The target was FlgA, a flagellar basal body P-ring formation protein from Burkholderiales: MIMFLCCIDTFAQSQDHEQIRELTKSFLAKTAEEFGDNAQIEVSNIDTRLKLNNCDSAEAFLPPGSKAWGKLTVGVRCNAPKPWQIYISAQVRIKGSYFVAANNLSNAQVMTASDLIKVNGELSNLPGGAITNSQQVIGKTIQGSYTAGTALRADMFRSPQVVQQGQTVKVISNGKGFSVSTEATAMTNANEGQIARVKTNNGQLITGIAKLGGIIEIQN

The starting design was a 64-residue minibinder: MRESKILEFNDEKGEEVVVRLYEFSDGSFEAEAEAKDGKEYRKRFKNFSDIFRVVIRLLEKLLQ

Here is the predicted structure of the unmutated complex.
Amino acid sequence: MIMFLCCIDTFAQSQDHEQIRELTKSFLAKTAEEFGDNAQIEVSNIDTRLKLNNCDSAEAFLPPGSKAWGKLTVGVRCNAPKPWQIYISAQVRIKGSYFVAANNLSNAQVMTASDLIKVNGELSNLPGGAITNSQQVIGKTIQGSYTAGTALRADMFRSPQVVQQGQTVKVISNGKGFSVSTEATAMTNANEGQIARVKTNNGQLITGIAKLGGIIEIQN
Amino acid sequence: MRESKILEFNDEKGEEVVVRLYEFSDGSFEAEAEAKDGKEYRKRFKNFSDIFRVVIRLLEKLLQ
């Protein structure tokens, strides 16, 4: 009968840590869904001394600026009946293939298939923009010099020009549930991802990020 | 004080809203967001650099 005294009081008064960990695992599994069996998710244990009020509906989220894979922190919050919020450490390991330099690469070299070697490994430890598809780089011009074995990244290559000076462009501003646009004229050339300056017909200046298709996206 | 329309923003997804920007003779601006059902909100502001912040806020109010 001791089980009744030990377990009921504890169970009745606090949120189950395992339910929170399962919520976190499910949230991360959704985030990593495109990788299927190649994604491995580990959620840290919650300190057993931490007592949390029961929650009607807890939700998981990624804090602003957090990574989507690798070592990361997941927020779990409750808004009702009594608010609380905690942060849980997790690890999302993504296995897959990426490309490294097959030979020394010289600045301004145009990449061919023979310049690439496919390597298997953990993608989540690589710098952002790792090359996982040879089509991302074949035919492109590398910027800088790199030794054989260097893991290739998107930022090593010249981005294509997507906006030409004098071009009529669409300036797009996106919000929650809406997208609005206006036309303007590009004042400079811009490669994909570069800041572009554009001018409205009335001479007002707008800056934004150049995108494929003659689009200037406003960062809010 | 005289005003003139200088810019128009259109809804990319359904043409359910339009935002019009007016410039006044003192150099200030007013954005007017209007939904298809005629509901509208307006906001006066001084610097054109605030335009997108203003537009987004008006549309959030309109579409809530």

The site lay on strands and loops near the target's C-terminus. Binder strand 2 ran alongside target residues S179 to T182, hydrogen-bonding through its backbone, while the binder's helix covered a largely hydrophobic surface that included target V171, F178, V180, I206 and I218. All structures and binding outcomes here were computed, and none was measured. Each candidate carried a mutation in the binder and was compared with the template, the best design up to that point. Residues numbered above 64 always belong to the target.

The first candidate was I6→L, in a binder loop where isoleucine rested against target N202. On a quick computational pass, it seemed to hurt binding. Leucine still reached N202, so the contacts did not explain the loss, and the starting design remained the template.

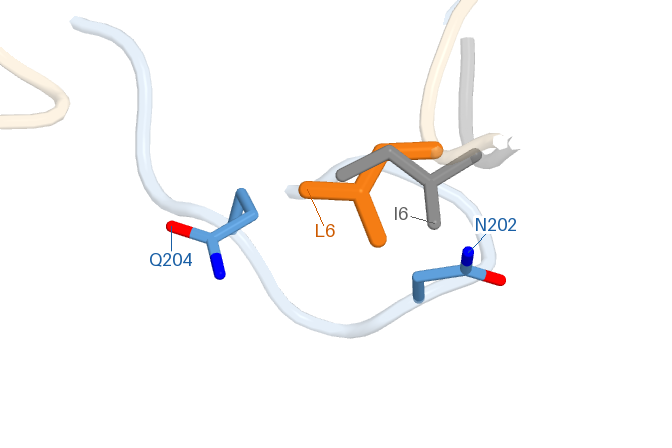
I6→L near target N202 and Q204, with the old side chain in gray, the new one in orange and target residues in blue. Here and below, any dashes link polar atoms that lie close in one sampled model; the text follows the consensus of the predictions, so the two can differ.

F29→W enlarged a residue on binder strand 4 that only grazed target Q204. Our model suggested that it hindered recognition of the target. Tryptophan made fuller contact with Q204, and binder F52 reached target V180 and T182. However, binder I6 left target N202, L7 left T200, and E12 lost its salt bridge to K170. The larger ring may have improved its own fit at the expense of others.

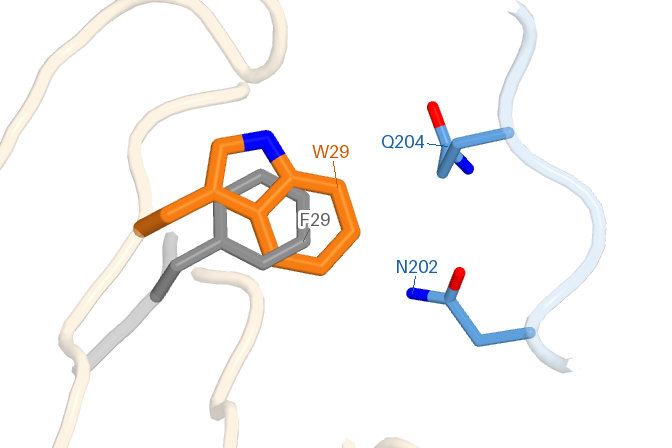
F29→W beside target N202 and Q204.

N10→K altered strand 2, where asparagine shared a backbone hydrogen bond with target S181. When it was introduced into the template, predicted binding declined. The backbone bond survived and binder I56 gained contacts, but binder E12 lost both its hydrogen bond to target S181 and its salt bridge to K170. A new positive charge nearby might have competed for that glutamate.

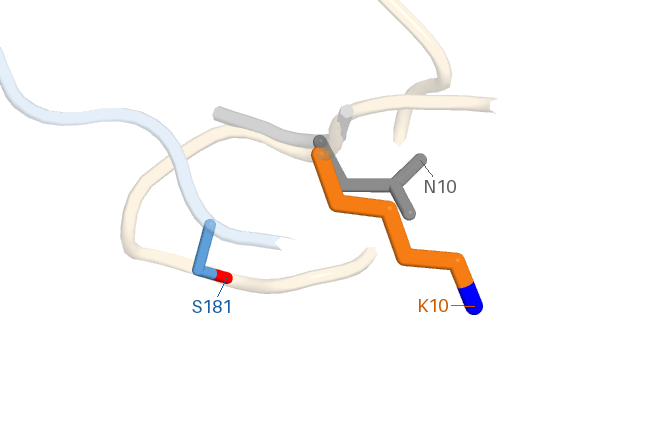
N10→K next to target S181.

F52→M replaced a helix phenylalanine that lay against target V171, S173, I206 and I218. It appeared to impair modelled binding. The binder adopted a different pose, with methionine against target S173, N174, G175, F178 and N220. A flexible side chain was perhaps less able than the broad ring to hold this template on the hydrophobic patch.

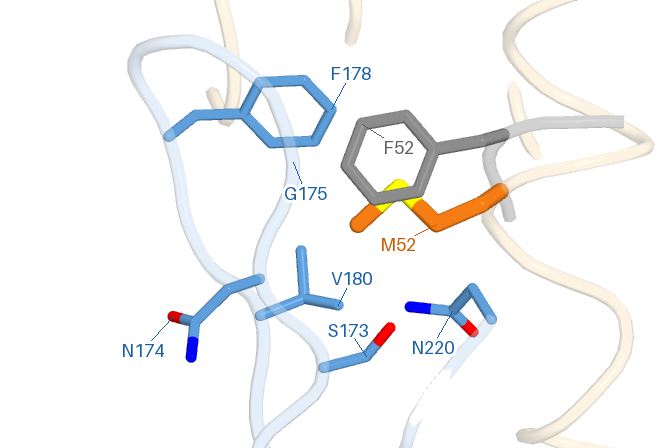
F52→M with target S173, N174, G175, F178, V180 and N220, the old binder laid onto the new pose.

F52→L put a branched aliphatic residue in place of the same ring. Predicted binding after this mutation deteriorated. The pose changed again, leaving leucine by target G175, F178 and N220, away from V171, I206 and I218. Hydrophobicity alone was apparently insufficient to keep the helix in place here.

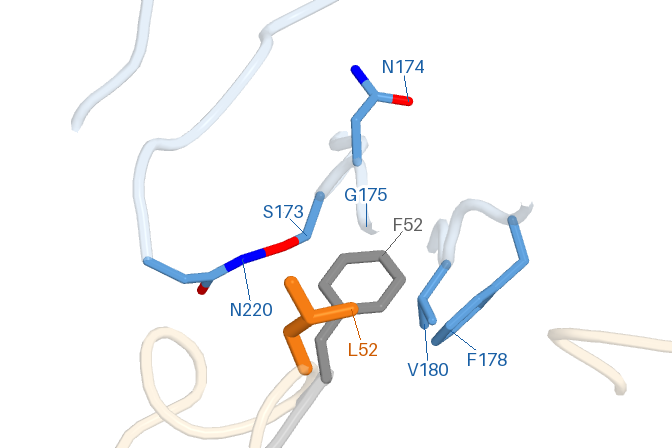
F52→L with target S173, N174, G175, F178, V180 and N220, the old binder laid onto the new pose.

I56→V shortened a helix residue that touched target F178 and N220. A quick computational pass indicated that it helped binding. Valine stayed against F178 but no longer reached N220, and binder E60 also lost its contact with F178. These losses did not account for the gain, although a smaller side chain may have sat more comfortably beside the target's ring. This candidate became the template.

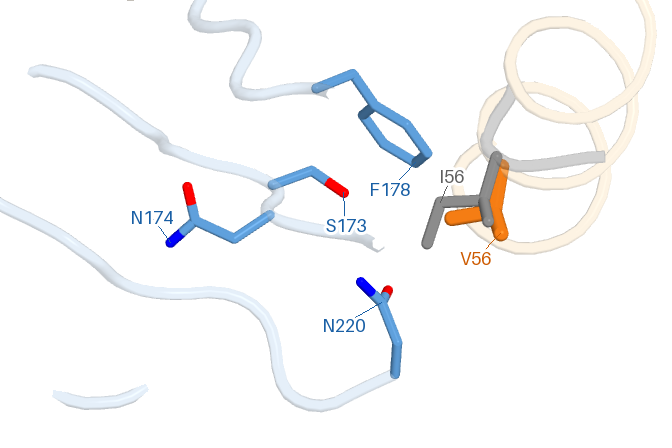
I56→V among target S173, N174, F178 and N220.

I6→L was then tried on the V56 template, where isoleucine still lay against target N202. Our model suggested that it hindered recognition. As before, leucine kept the contact and no other change offered an explanation. The position may have preferred isoleucine's shape, which branches closer to the backbone.

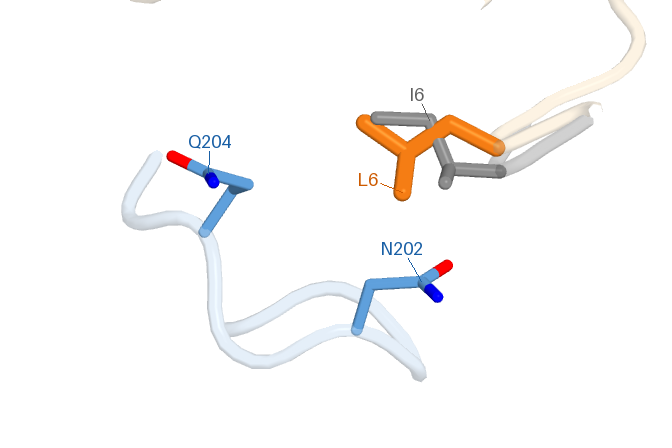
I6→L on the V56 template, near target N202 and Q204.

F48→R put a charged residue where a helix phenylalanine had leaned on target Q204 and I206. With this mutation in the template, predicted binding declined sharply. The model could not place the binder with confidence, so there were no new contacts to interpret. Arginine was plausibly a poor substitute for a ring covering the nonpolar I206.

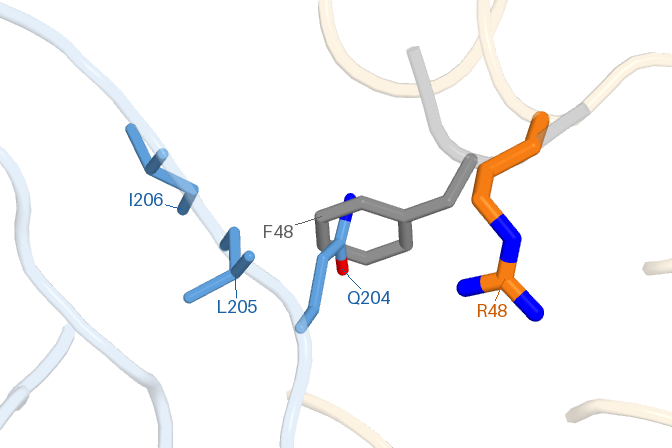
F48→R near target Q204, L205 and I206.

F52→D brought a short, acidic side chain to the position that contacted target V171, S173, I206 and I218. It appeared to impair modelled binding severely. The binder moved to another pose, in which aspartate merely brushed target G175, K176, F178 and N220. Burying a carboxylate among hydrophobic residues is costly, which probably explains why it fared so much worse than the phenylalanine.

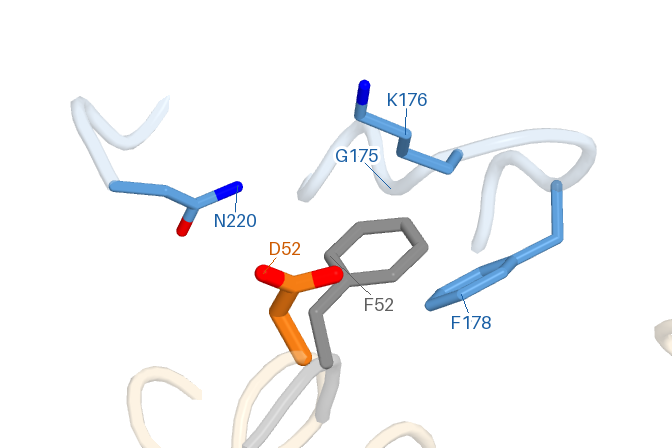
F52→D with target G175, K176, F178 and N220, the old binder laid onto the new pose.

F9→Q exchanged the strand 2 ring that lay over target V180, S181 and T182 for a polar amide. Predicted binding after the exchange deteriorated greatly, and no reliable placement emerged. Glutamine can make the same backbone bonds as phenylalanine, so the result suggested that the paired strands also needed hydrophobic side-chain packing.

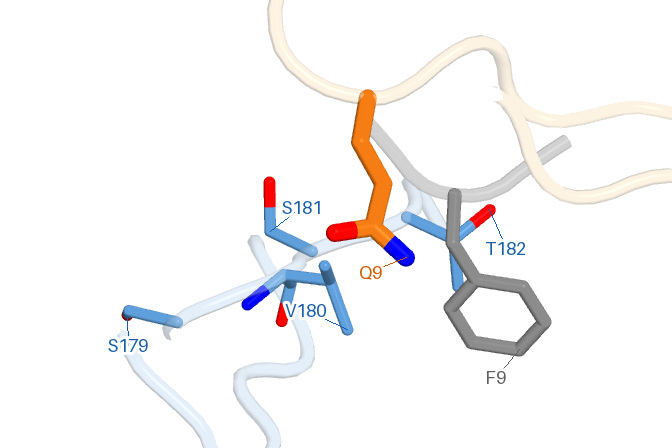
F9→Q with target S179, V180, S181 and T182, the variant laid onto the earlier design's pose.

D11→S removed a negative charge from a strand 2 residue that made only glancing contact with target S179 and V180. On a quick computational pass, it seemed to help binding. Serine itself only skimmed target G177 and F178, but the pose shifted and the strand pairing slid by two residues. Binder E8 took over the backbone bond to target S181, N10 paired with S179, and E12 paired with G177. Binder I6 replaced E8 in bonding to target T182, while L7 moved from T200 to V180 and F9 moved from V180 to F178.

The gain probably came from this new alignment, or register, more than from any contact made by serine. The candidate became the template, now carrying both V56 and S11.

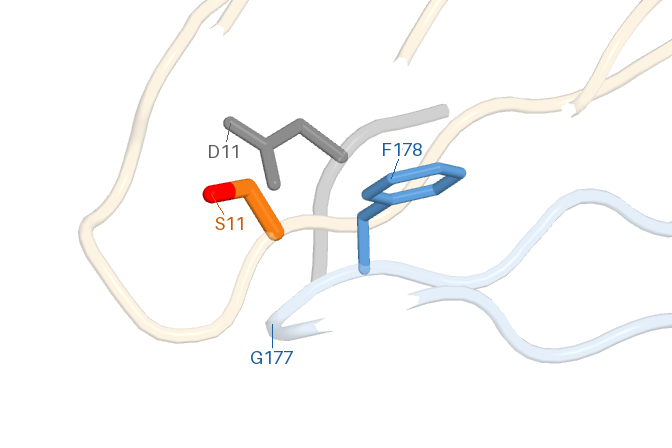
D11→S near target G177 and F178, the old binder laid onto the new pose.

E8→Y changed the residue whose backbone now paired with target S181. Our model suggested that it strongly hindered recognition. The pose shifted, with tyrosine's backbone bonding to target T182 and binder N10 returning to S181, much as in the starting design. Binder I6 lost its bond to target T182, L7 left V180, and F9 left F178. A side chain could apparently influence the register even where the contact ran through the backbone.

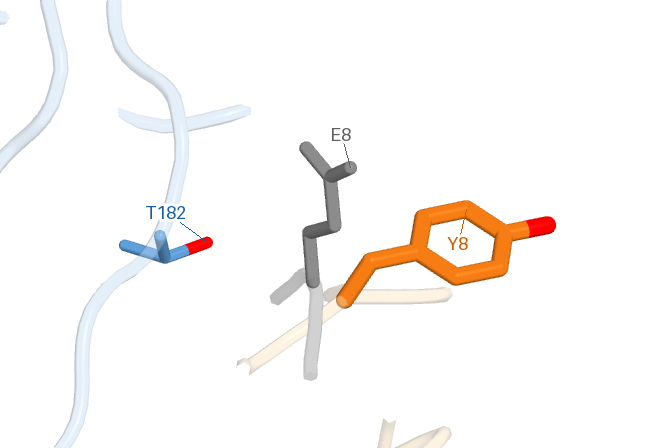
E8→Y beside target T182, the old binder laid onto the new pose.

L7→I swapped isomers at a loop position resting on target V180. When it was introduced into the template, predicted binding held steady. Isoleucine kept V180 and also reached T182, without a clear benefit. Either aliphatic shape seemed adequate, and the template kept its leucine.

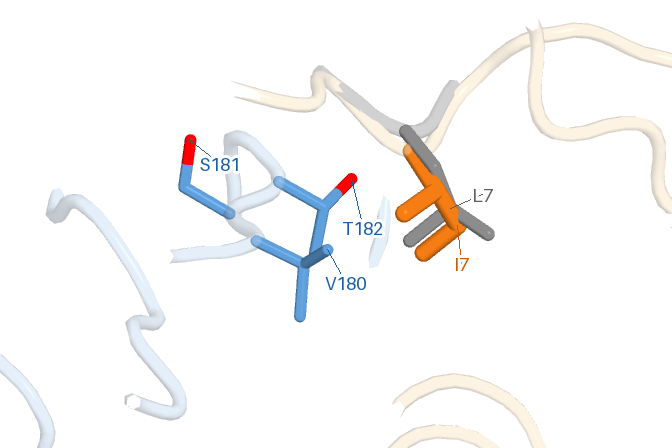
L7→I alongside target V180, S181 and T182.

V55→L lengthened a helix residue that also sat against target V180. It appeared to have no real effect on modelled binding. Leucine made only slight contact with V180, and binder L7 lost its own contact there. The extra bulk seemed to be tolerated without tightening the fit, so the mutation was not kept.

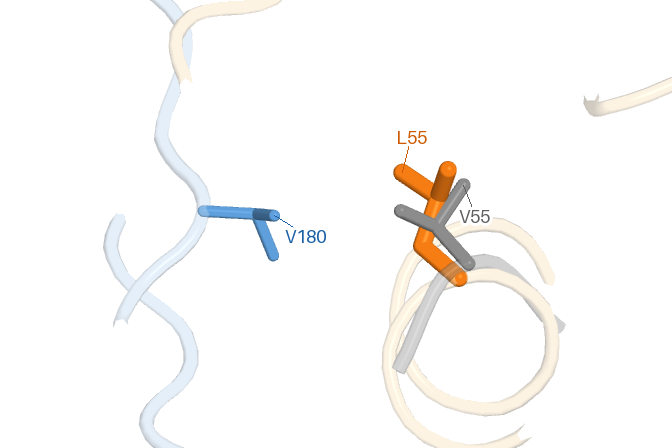
V55→L facing target V180.

E12→A trimmed a loop residue that touched target G177 and shared a backbone hydrogen bond with it. Predicted binding after this mutation remained comparable. Alanine kept the bond but gave up the packing, which suggested that the glutamate side chain contributed little in this register. The template was unchanged.

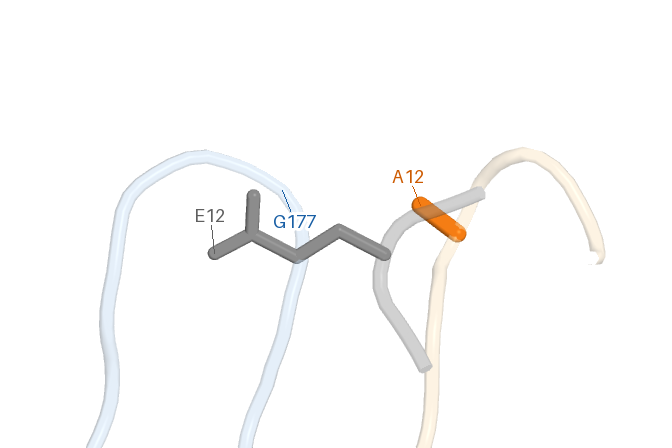
E12→A next to target G177.

E12→K reversed the charge at that same contact with target G177. On a quick computational pass, it seemed binding-neutral. Lysine preserved both the backbone bond and the packing, and binder F48 picked up target I206. With acidic, small and basic residues all performing alike, the backbone was probably what mattered here. The template retained E12.

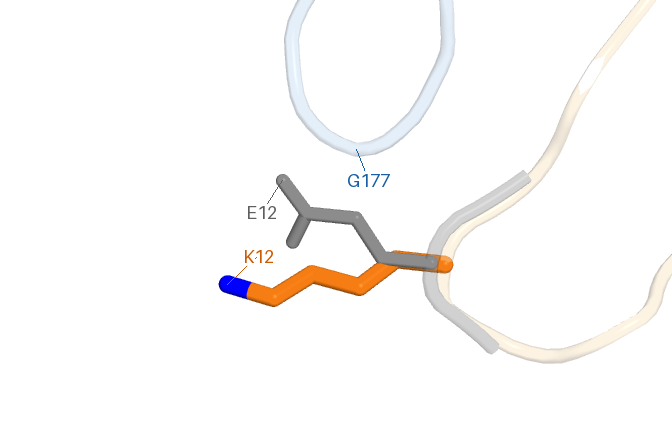
E12→K next to target G177.

F52→M was revisited on the template carrying V56 and S11, where the ring contacted target V171, S173, V180, S181, T182, I206 and I218. Our model suggested that it did not appreciably affect recognition. Methionine stayed in the same hollow and kept every partner except I206. The shifted strand pairing may have held the binder firmly enough to accommodate a side chain that the starting design had tolerated poorly. With no gain, F52 stayed.

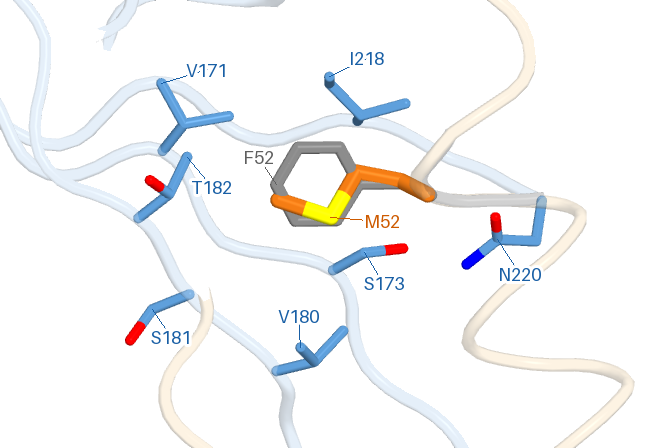
F52→M among target V171, S173, V180, S181, T182, I218 and N220, the old binder laid onto the new pose.

I6→T placed a smaller, polar residue where isoleucine touched target N202 and bonded through its backbone to T182. When it was introduced into the template, predicted binding fell steeply. Threonine made no consistent target contact. Binder E8 lost its pairing with target S181, L7 left V180, and F9 moved from F178 back to V180. Threonine branches near the backbone as isoleucine does, so this result and the leucine candidates together suggested that both shape and nonpolar bulk mattered.

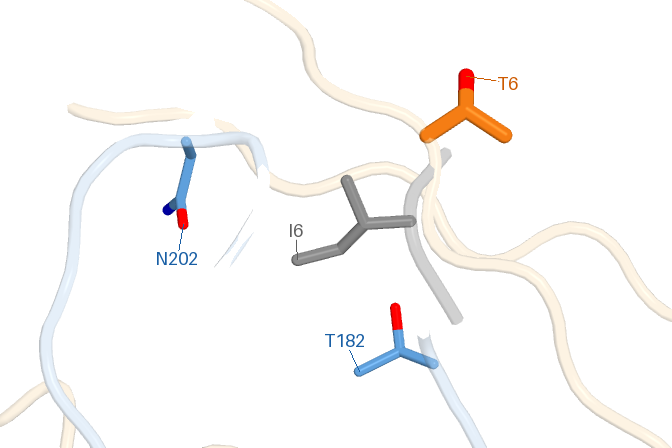
I6→T near target T182 and N202.

The best design overall carried I56→V and D11→S. Its modelled interface was confident, and its predicted binding was far better than that of the starting design.

Its sequence was: MRESKILEFNSEKGEEVVVRLYEFSDGSFEAEAEAKDGKEYRKRFKNFSDIFRVVVRLLEKLLQ

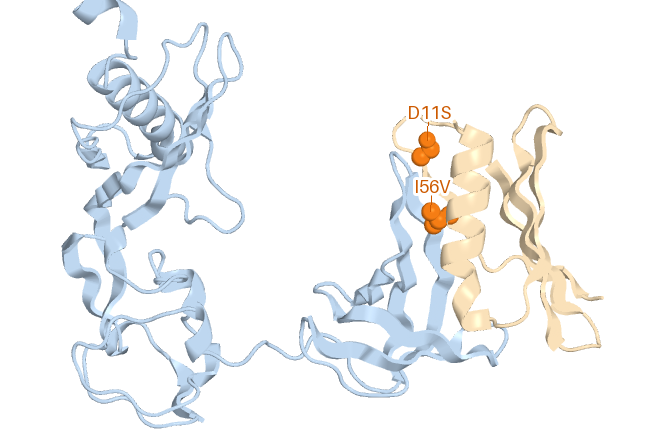
The final complex, with the target in pale blue, the binder in pale orange and the side chains that differ from the start as orange spheres.

For this target, the predictions favored a binder that combined strand pairing with a hydrophobic helix face. In the preferred register, the backbones of binder residues 6, 8, 10 and 12 bonded to target T182, S181, S179 and G177, respectively. Serine at 11 and glutamate at 8 appeared to support that alignment. Isoleucine was preferred at 6, leucine or isoleucine served at 7 against target V180, and phenylalanine at 9 met target F178. Position 12 accepted varied side chains.

On the helix, the predictions favored phenylalanine at 48, near target T200, N202 and Q204, and a large hydrophobic residue at 52, over V171, V180 and I218. Phenylalanine was the dependable choice at 52, with methionine matching it only in the later template. Valine was preferred to isoleucine at 56, where it joined binder L59 and L63 around target F178, and valine was sufficient at 55.

The modelled results argued most strongly against polar or charged replacements at binder positions 6, 9, 48 and 52, and against tyrosine at 8. Tryptophan at 29, lysine at 10 and leucine at 52 were also disfavored, though they were tried only in the original register.